# Mutating a nanobody against a bacterial aldolase

The target is a putative 4-hydroxy-4-methyl-2-oxoglutarate aldolase from bacteria: MAQFANDTEMFDTMLDKLYASVISDVLDSLGARHQGMRADVRPIYEGAVVVGRAYPVLTADVYKLVDDPYGPEIDAVDSLKPDDVMVVCTQRSTRTCFWGELLSTAARARGARGIVIDGTTRDVAQITKMKFPTFATGIYMVDSAGRSIVIDHGCPVDCGGVLVNPGDIIFGDIDGVVVIPRELEKEVVPLALEKVGKENQVRDELLKGSLLRDAYNKYGVL

The starting binder is a nanobody: QVQLVESGGGLVQAGGSLRLSCAASGYIFNTYVMGWFRQAPGKEREGVAAMYPGNGVTLYADSVKGRFTISRDKGKNTVYLQMDSLKPEDTATYYCAASLSYYIKKDVDQWGQGTQVTVSS

Computed backbone of the complex, before any changes:
Amino acid sequence: MAQFANDTEMFDTMLDKLYASVISDVLDSLGARHQGMRADVRPIYEGAVVVGRAYPVLTADVYKLVDDPYGPEIDAVDSLKPDDVMVVCTQRSTRTCFWGELLSTAARARGARGIVIDGTTRDVAQITKMKFPTFATGIYMVDSAGRSIVIDHGCPVDCGGVLVNPGDIIFGDIDGVVVIPRELEKEVVPLALEKVGKENQVRDELLKGSLLRDAYNKYGVL
Amino acid sequence: QVQLVESGGGLVQAGGSLRLSCAASGYIFNTYVMGWFRQAPGKEREGVAAMYPGNGVTLYADSVKGRFTISRDKGKNTVYLQMDSLKPEDTATYYCAASLSYYIKKDVDQWGQGTQVTVSS
């Protein structure tokens, strides 16, 4: 069974060897069958891949300019720790973006690995150039002042239809975002590594011309 | 764009030590994953050590754990690789690397030109 000296080593291995779909399949096999975020949660640039510890943030819409409209958001970004992935619940608001280049710069300086937003971002060209992994449901230029405010952070949230607790593992790639509950991570990561090994064997047999039925009966994976 | 210049390579006897330096001409503090790679003749380039931005968490290849240490001097904008208990199999060209991506093994933005390390029996 794989053992890691720290989270950063585990996440480096996960980036190297795993993908969202294999993690999702292992979660299914453990009975955690609802860990995939909605399909509209997408990487905003080609090649974005993220893994890390969830730092959840909750926003709410507001309908007037408020005092210190950025204060709680600034506090949330400044609370990020190495290997964190910010996970944002906007309660499905479409009125404003949550994220941009300056927040990405600040988050990276704290050691964050990326962000997943059930909501929109702006500054896509700048974020792409800086290679800060960003997943969102859309792109929108309109600023949050007077439209949305952070009301809590470091708390459980629903993001993309999945309950995310602080410290859960977030994994995102081109196929989408999956959430590994903290209490399952010691089972999921080794089983996912094992499943990748079997998939490689199945692929090799299929390339030789084996019927899919025969390969499936032999290895039990798809 | 960051430019990287390695120094400190040379010839050393087995069991000895060397310290490699990588001077950066651009801002690397809290922005880049910094790494050291090596390539022996006829072999693929392999990662040796990495340091992540922020509080500087470090990772090492299994073949060098306990013998090599990556570190930095923020004031000099320089990353180091301290290599102790050197073995002949450590003989290689050593490269400094910088990446905006956390997956530095596959996504390097800038390479140094390399410095030769030769470990004799």

On the target, one side of the site is an acidic helix bearing Thr8, Glu9, Asp12, Leu15 and Asp16. The other is basic, with Arg108, Arg110, Arg113, Lys129 and Lys131 spread over helices and loops, along with the nonpolar Met130.

Every structure and binding effect described here is computed, and none has been measured. Numbering runs sequentially along each chain rather than following an antibody scheme. Each variant is built on the running best, initially the starting design.

Variant 1. Leucine 100 to lysine changes a residue in the binder's CDR3 loop that rests against the target's Arg108, Met130 and Lys131, with a backbone hydrogen bond to Arg108. The variant underperforms badly in silico and is dropped. No reliable binding pose emerges, perhaps because a positive charge is unwelcome among basic neighbours.

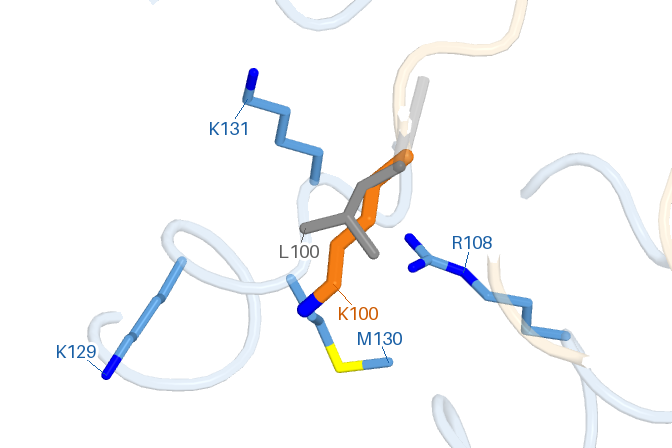
Leucine 100 to lysine is overlaid on the earlier pose, with the old side chain gray, the new one orange and the target's Arg108, Lys129, Met130 and Lys131 blue. The close-ups each come from a single predicted structure, whose polar contacts are dashed; the text goes by what most predictions agree on, which may be fewer bonds.

Variant 2. Tyrosine 103 to phenylalanine removes the hydroxyl from a CDR3 residue that contacts the target's Leu15 and hydrogen-bonds to Asp16. This is predicted to weaken binding greatly, so tyrosine stays. The nanobody's placement becomes uncertain, suggesting that a polar tip matters beside the acidic helix.

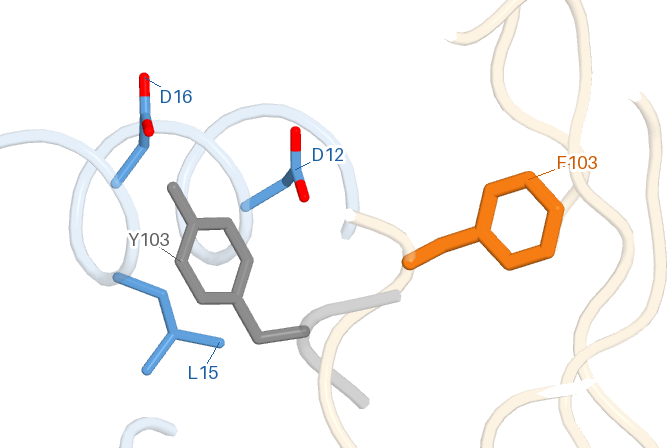
Tyrosine 103 to phenylalanine is overlaid on the earlier pose near the target's Asp12, Leu15 and Asp16.

Variant 3. Leucine 100 to glutamate puts a negative charge where leucine meets the target's Arg108, Met130 and Lys131. The modelled interface deteriorates sharply, and the mutation is discarded. There is no convincing pose. With both charges failing, nonpolar packing against Met130 probably matters more than charge matching.

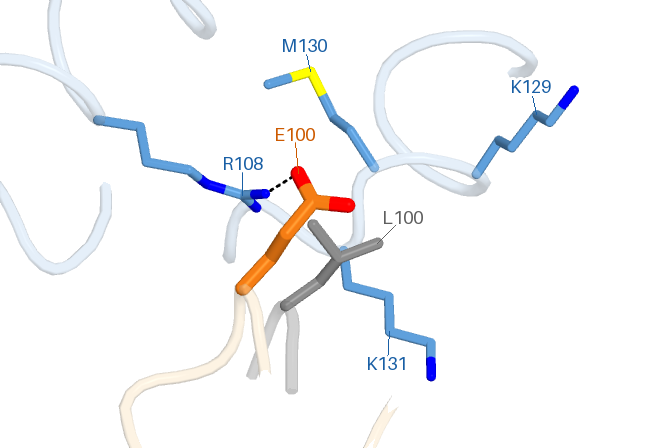
Leucine 100 to glutamate is shown with the target's Arg108, Lys129, Met130 and Lys131.

Variant 4. Threonine 31 to serine trims a CDR1 residue that grazes the target's Arg108. Predicted binding is about the same, and threonine is retained. Serine grazes Arg108 too, so the methyl group seems dispensable. Elsewhere, binder Tyr52 gains a hydrogen bond to target Asp12, while binder Asn30 and Tyr102 lose their links to target Ala109 and Gly111, respectively.

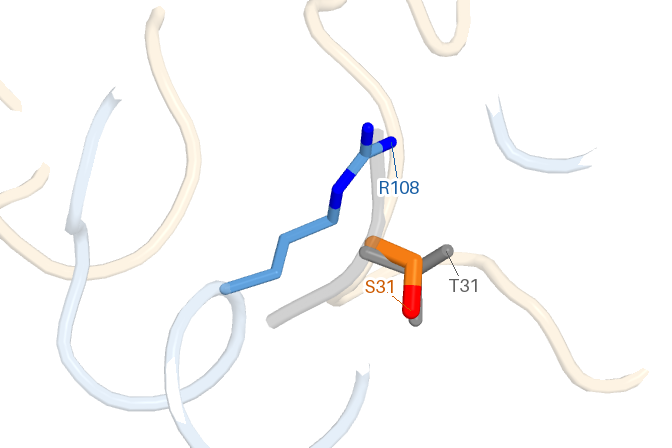
Threonine 31 to serine is shown beside the target's Arg108.

Variant 5. Tyrosine 103 to leucine replaces the ring lying against the target's Leu15 and Asp16 with a branched hydrocarbon. It underperforms by a wide margin in silico and is set aside. No dependable pose is found, again hinting that hydrophobicity alone is insufficient here.

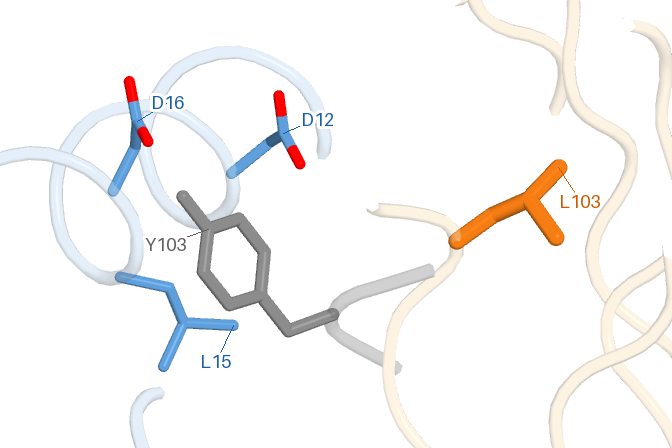
Tyrosine 103 to leucine is overlaid on the earlier pose near the target's Asp12, Leu15 and Asp16.

Variant 6. Isoleucine 104 to threonine alters a CDR3 residue with no persistent target contact. Binding is predicted to weaken severely, so isoleucine remains. The pose becomes unreliable, which direct contacts cannot explain. A bulky hydrophobic residue may support the loop's shape.

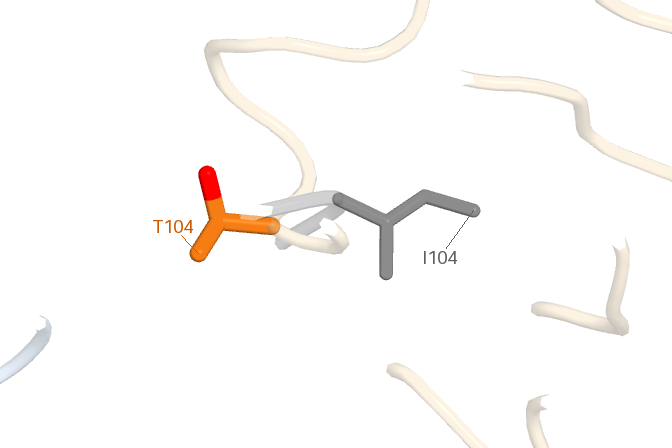
Isoleucine 104 to threonine is overlaid on the earlier pose, with no target residue near enough to draw.

Variant 7. Leucine 59 to asparagine places an amide in CDR2, where leucine lies against the target's Thr8, Glu9 and Asp12. The modelled interface improves greatly, making this the running best. Asn59 and binder Tyr52 both gain hydrogen bonds to Asp12. Binder Lys105 moves its salt bridge from Asp12 to Asp16, and binder Leu100 loses its packing against target Arg108. The added hydrogen bonding to the acidic helix plausibly explains the gain.

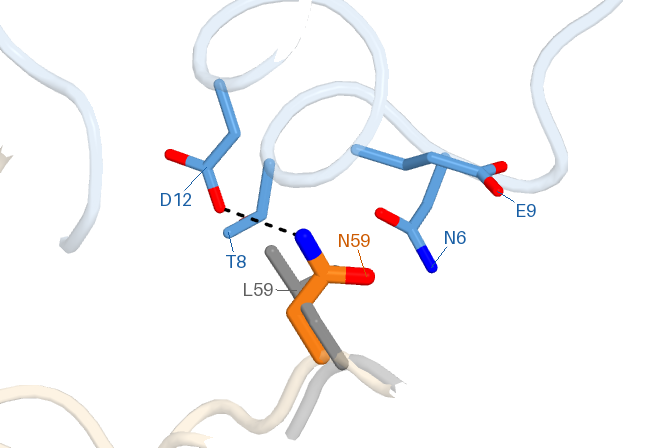
Leucine 59 to asparagine is shown with the target's Asn6, Thr8, Glu9 and Asp12.

Variant 8. Leucine 100 to histidine introduces a polar ring where leucine touches the target's Met130 and Lys131 and bonds through its backbone to Arg108. In silico the variant underperforms heavily, and leucine stays. It has no well-defined pose, consistent with this spot needing a nonpolar side chain.

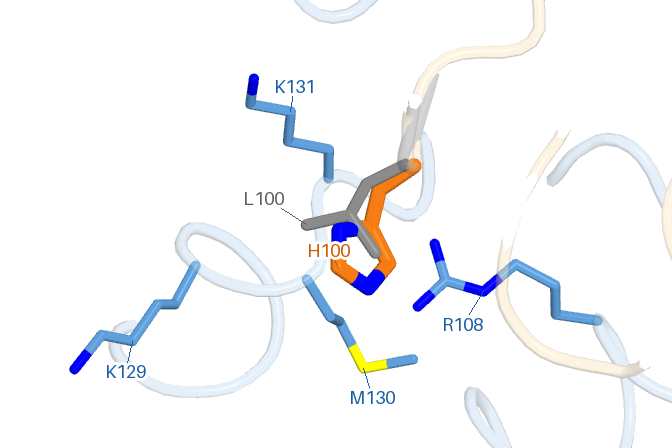
Leucine 100 to histidine is overlaid on the earlier pose near the target's Arg108, Met130 and Lys131.

Variant 9. Tyrosine 103 to arginine puts a positive charge in place of the ring that touches the target's Leu15 and hydrogen-bonds to Asp16. The modelled interface holds roughly level, and the mutation is not adopted. Arginine lies against target Leu15 and Val49. Binder Lys106 takes over the Asp16 salt bridge from Lys105 and also hydrogen-bonds to that aspartate's backbone, which may compensate for the missing hydroxyl.

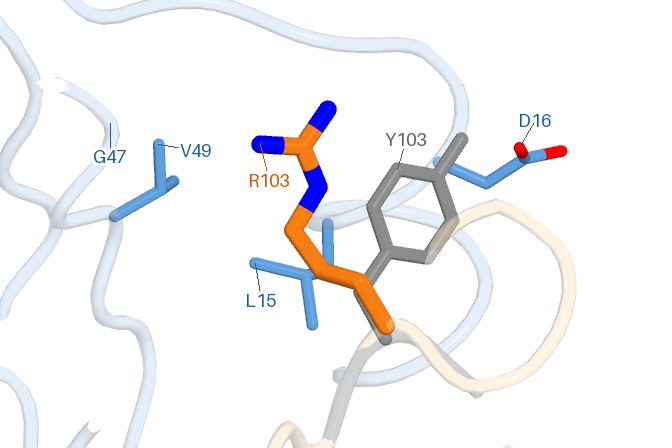
Tyrosine 103 to arginine is shown with the target's Leu15, Asp16, Gly47 and Val49.

Variant 10. Proline 53 to lysine changes a CDR2 residue resting on the target's Arg108. The prediction is much weaker binding, so proline is kept. The nanobody cannot be placed reliably, possibly because lysine repels Arg108 or the loop loses proline's rigidity.

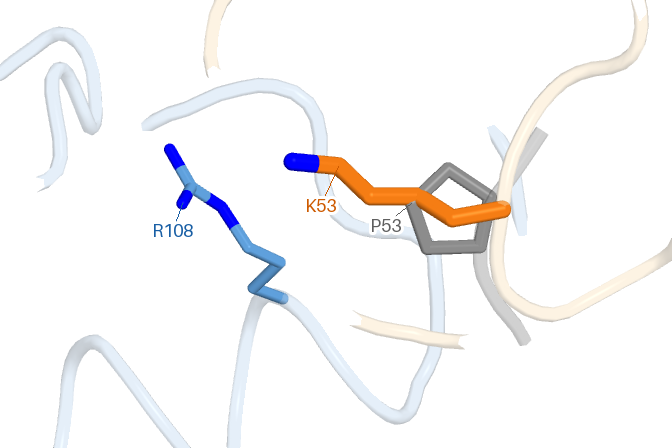
Proline 53 to lysine is shown beside the target's Arg108.

Variant 11. Proline 53 to arginine, glycine 54 to aspartate and tyrosine 103 to phenylalanine come together. On the target, the proline contacts Arg108, the glycine skims Arg108 through Gly111, and the tyrosine engages Leu15 and Asp16. The modelled interface deteriorates drastically, and all three are dropped. No credible pose remains. Phenylalanine was damaging alone in an earlier background, but the blame here cannot be apportioned.

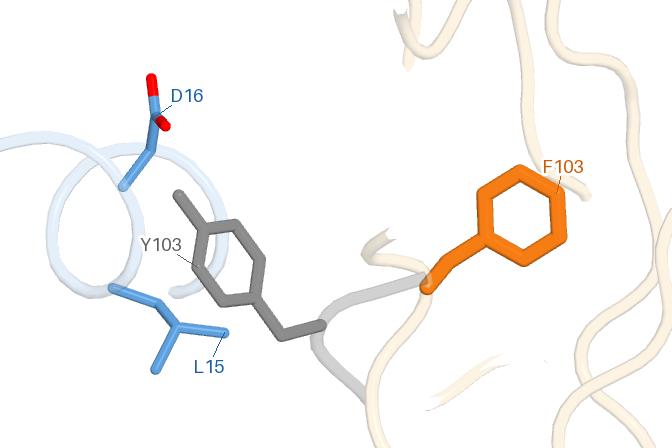
Tyrosine 103 to phenylalanine is shown with the target's Leu15 and Asp16.

Variant 12. Aspartate 107 to leucine removes a CDR3 charge that sits against the target's Lys131 in a salt bridge. This markedly underperforms in silico and is rejected. Leucine finds no lasting target contact, suggesting that the charge pair is what makes this position useful.

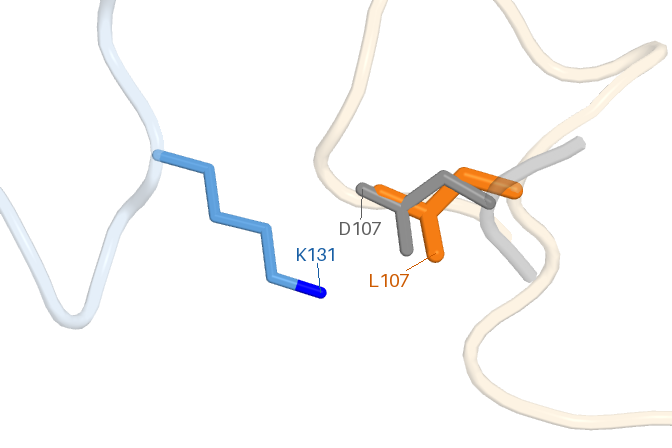
Aspartate 107 to leucine is shown beside the target's Lys131.

Variant 13. Asparagine 30 to serine shortens a CDR1 residue touching the target's Ala109. Predicted binding hardly changes, and the running best stands. Serine makes the same contact, so the amide appears unnecessary.

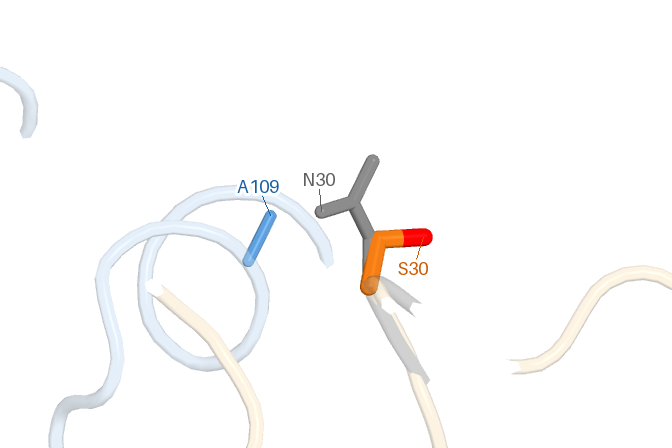
Asparagine 30 to serine is shown beside the target's Ala109.

Variant 14. Proline 53 to glycine removes the ring that leans on the target's Arg108. The mutation is predicted to weaken binding substantially and is discarded. Glycine has no consistent contact, binder Asn30 leaves target Ala109, and binder Thr31 loses a backbone hydrogen bond to Arg108. Proline may therefore help position neighbouring CDR1 as well as its own loop.

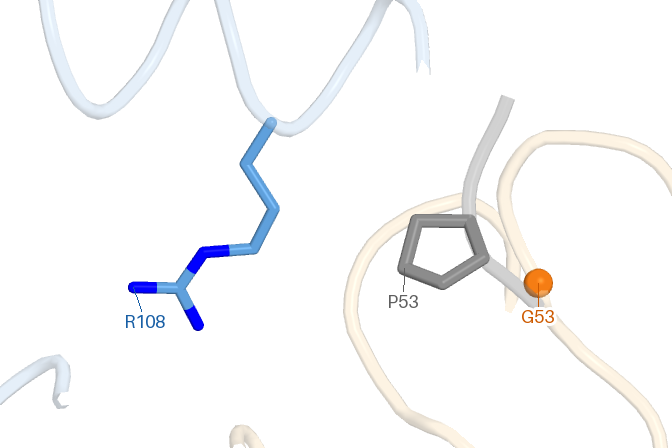
Proline 53 to glycine is shown beside the target's Arg108.

Variant 15. This combines tyrosine 52 to histidine, tyrosine 102 to methionine and tyrosine 103 to asparagine. In that order, the tyrosines touch the target's Thr8, Arg113 and Leu15, and hydrogen-bond to Asp12, the Gly111 backbone and Asp16. The modelled interface deteriorates, so none is carried forward. His52 preserves its contacts, while Met102 and Asn103 still touch Arg113 and Leu15 but lack the hydrogen bonds. Those losses may outweigh binder Lys106's new hold on Asp16, though no mutation is isolated.

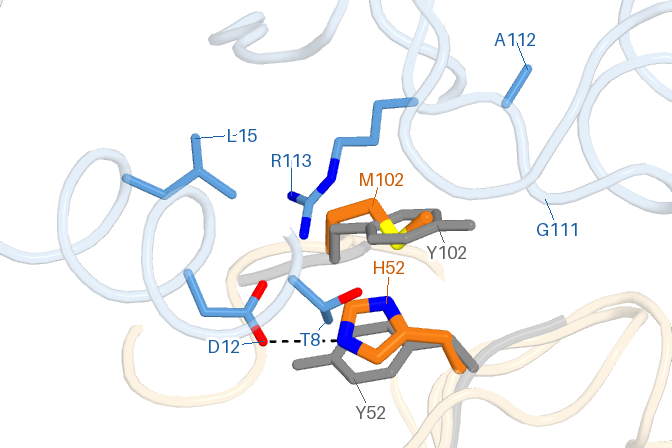
Tyrosine 102 to methionine and tyrosine 52 to histidine are shown with the target's Thr8, Asp12, Gly111 and Arg113.

Variant 16. Glycine 54 to valine joins tyrosine 103 to arginine and isoleucine 104 to phenylalanine. The glycine brushes the target's Arg108 through Gly111, the tyrosine engages Leu15 and Asp16, and the isoleucine has no regular target partner. The combination outperforms in silico and becomes the running best. Val54 settles against target Arg110 and Gly111, Arg103 meets Leu15 and Val49, and Phe104 makes no lasting contact. Binder Asn55 and Lys106 gain hydrogen bonds to target Thr8 and the Asp16 backbone, while binder Asn30, Thr31 and Pro53 lose contacts around Arg108 and Ala109. Arginine alone was neutral, so valine's packing or loop support from phenylalanine may contribute, but their effects cannot be separated.

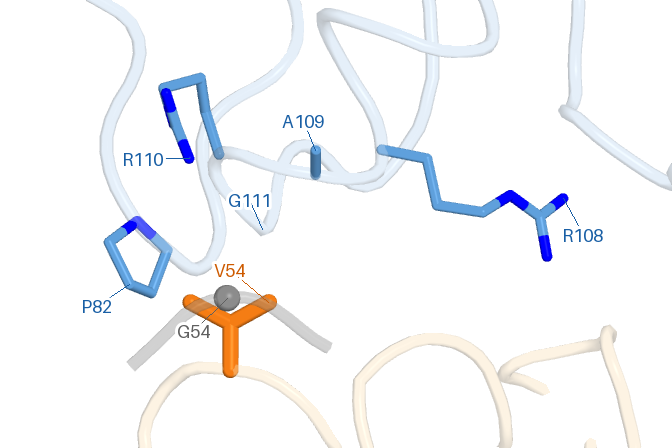
Glycine 54 to valine is shown with the target's Pro82 and Arg108 through Gly111.

Variant 17. Asparagine 59 to leucine restores the original residue where the amide touches the target's Glu9 and hydrogen-bonds to Asp12. It is predicted to strengthen binding and is kept. Leucine lies against both acids, and binder Lys105 regains its Asp12 salt bridge, while binder Tyr52 loses packing against Asp12 but keeps its hydrogen bond. The contacts do not fully explain the reversal from variant 7; the preference apparently depends on the mutations adopted since.

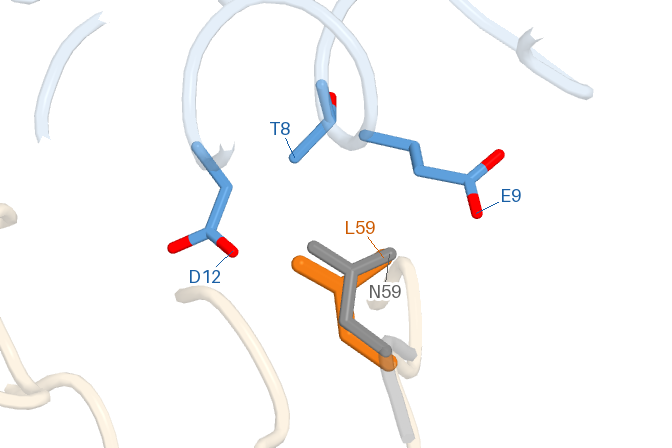
Asparagine 59 to leucine is shown with the target's Thr8, Glu9 and Asp12.

Variant 17 is the overall best. It differs from the start by Val54, Arg103 and Phe104, far outperforms it in silico, and has a confidently modelled interface.

Its sequence is: QVQLVESGGGLVQAGGSLRLSCAASGYIFNTYVMGWFRQAPGKEREGVAAMYPVNGVTLYADSVKGRFTISRDKGKNTVYLQMDSLKPEDTATYYCAASLSYRFKKDVDQWGQGTQVTVSS

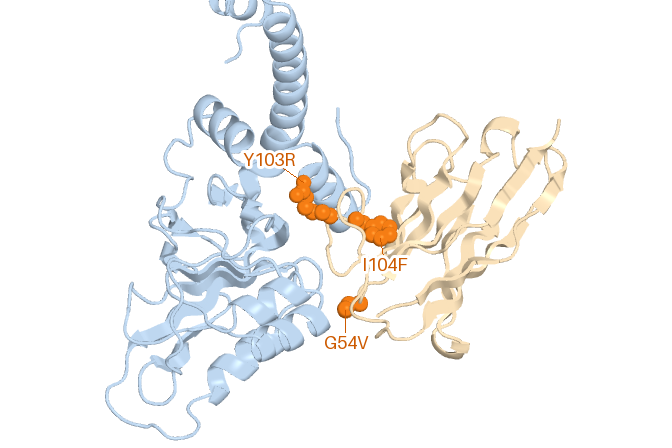
The final complex has the target in pale blue and the binder in pale orange, with side chains that differ from the start as orange spheres.

On the target's basic side, the predictions favor a binder with nonpolar Leu100 against Met130, and acidic Asp107 and Asp109 paired with Lys131. Binder Tyr102 covers target Arg113, and the compact, nonpolar Val54 meets Arg110 and Gly111.

Along the acidic helix, they favor positive charges and hydrogen-bond donors: binder Lys65 for Glu9, Lys105 for Asp12 and Asp16, Lys106 for the Asp16 backbone, Tyr52 for Asp12 and Asn55 for Thr8. Binder Val57 and Leu59 add packing, although the choice between leucine and asparagine at 59 depends on context. Position 103 suits a long side chain with a polar end, such as tyrosine or arginine, lying against target Leu15.

The predictions argue against charged or polar residues at binder position 100, purely hydrophobic ones at 103, and loss of the acid at 107. They also discourage replacing Pro53 or making position 104 small and polar, probably because both help shape the binding loops.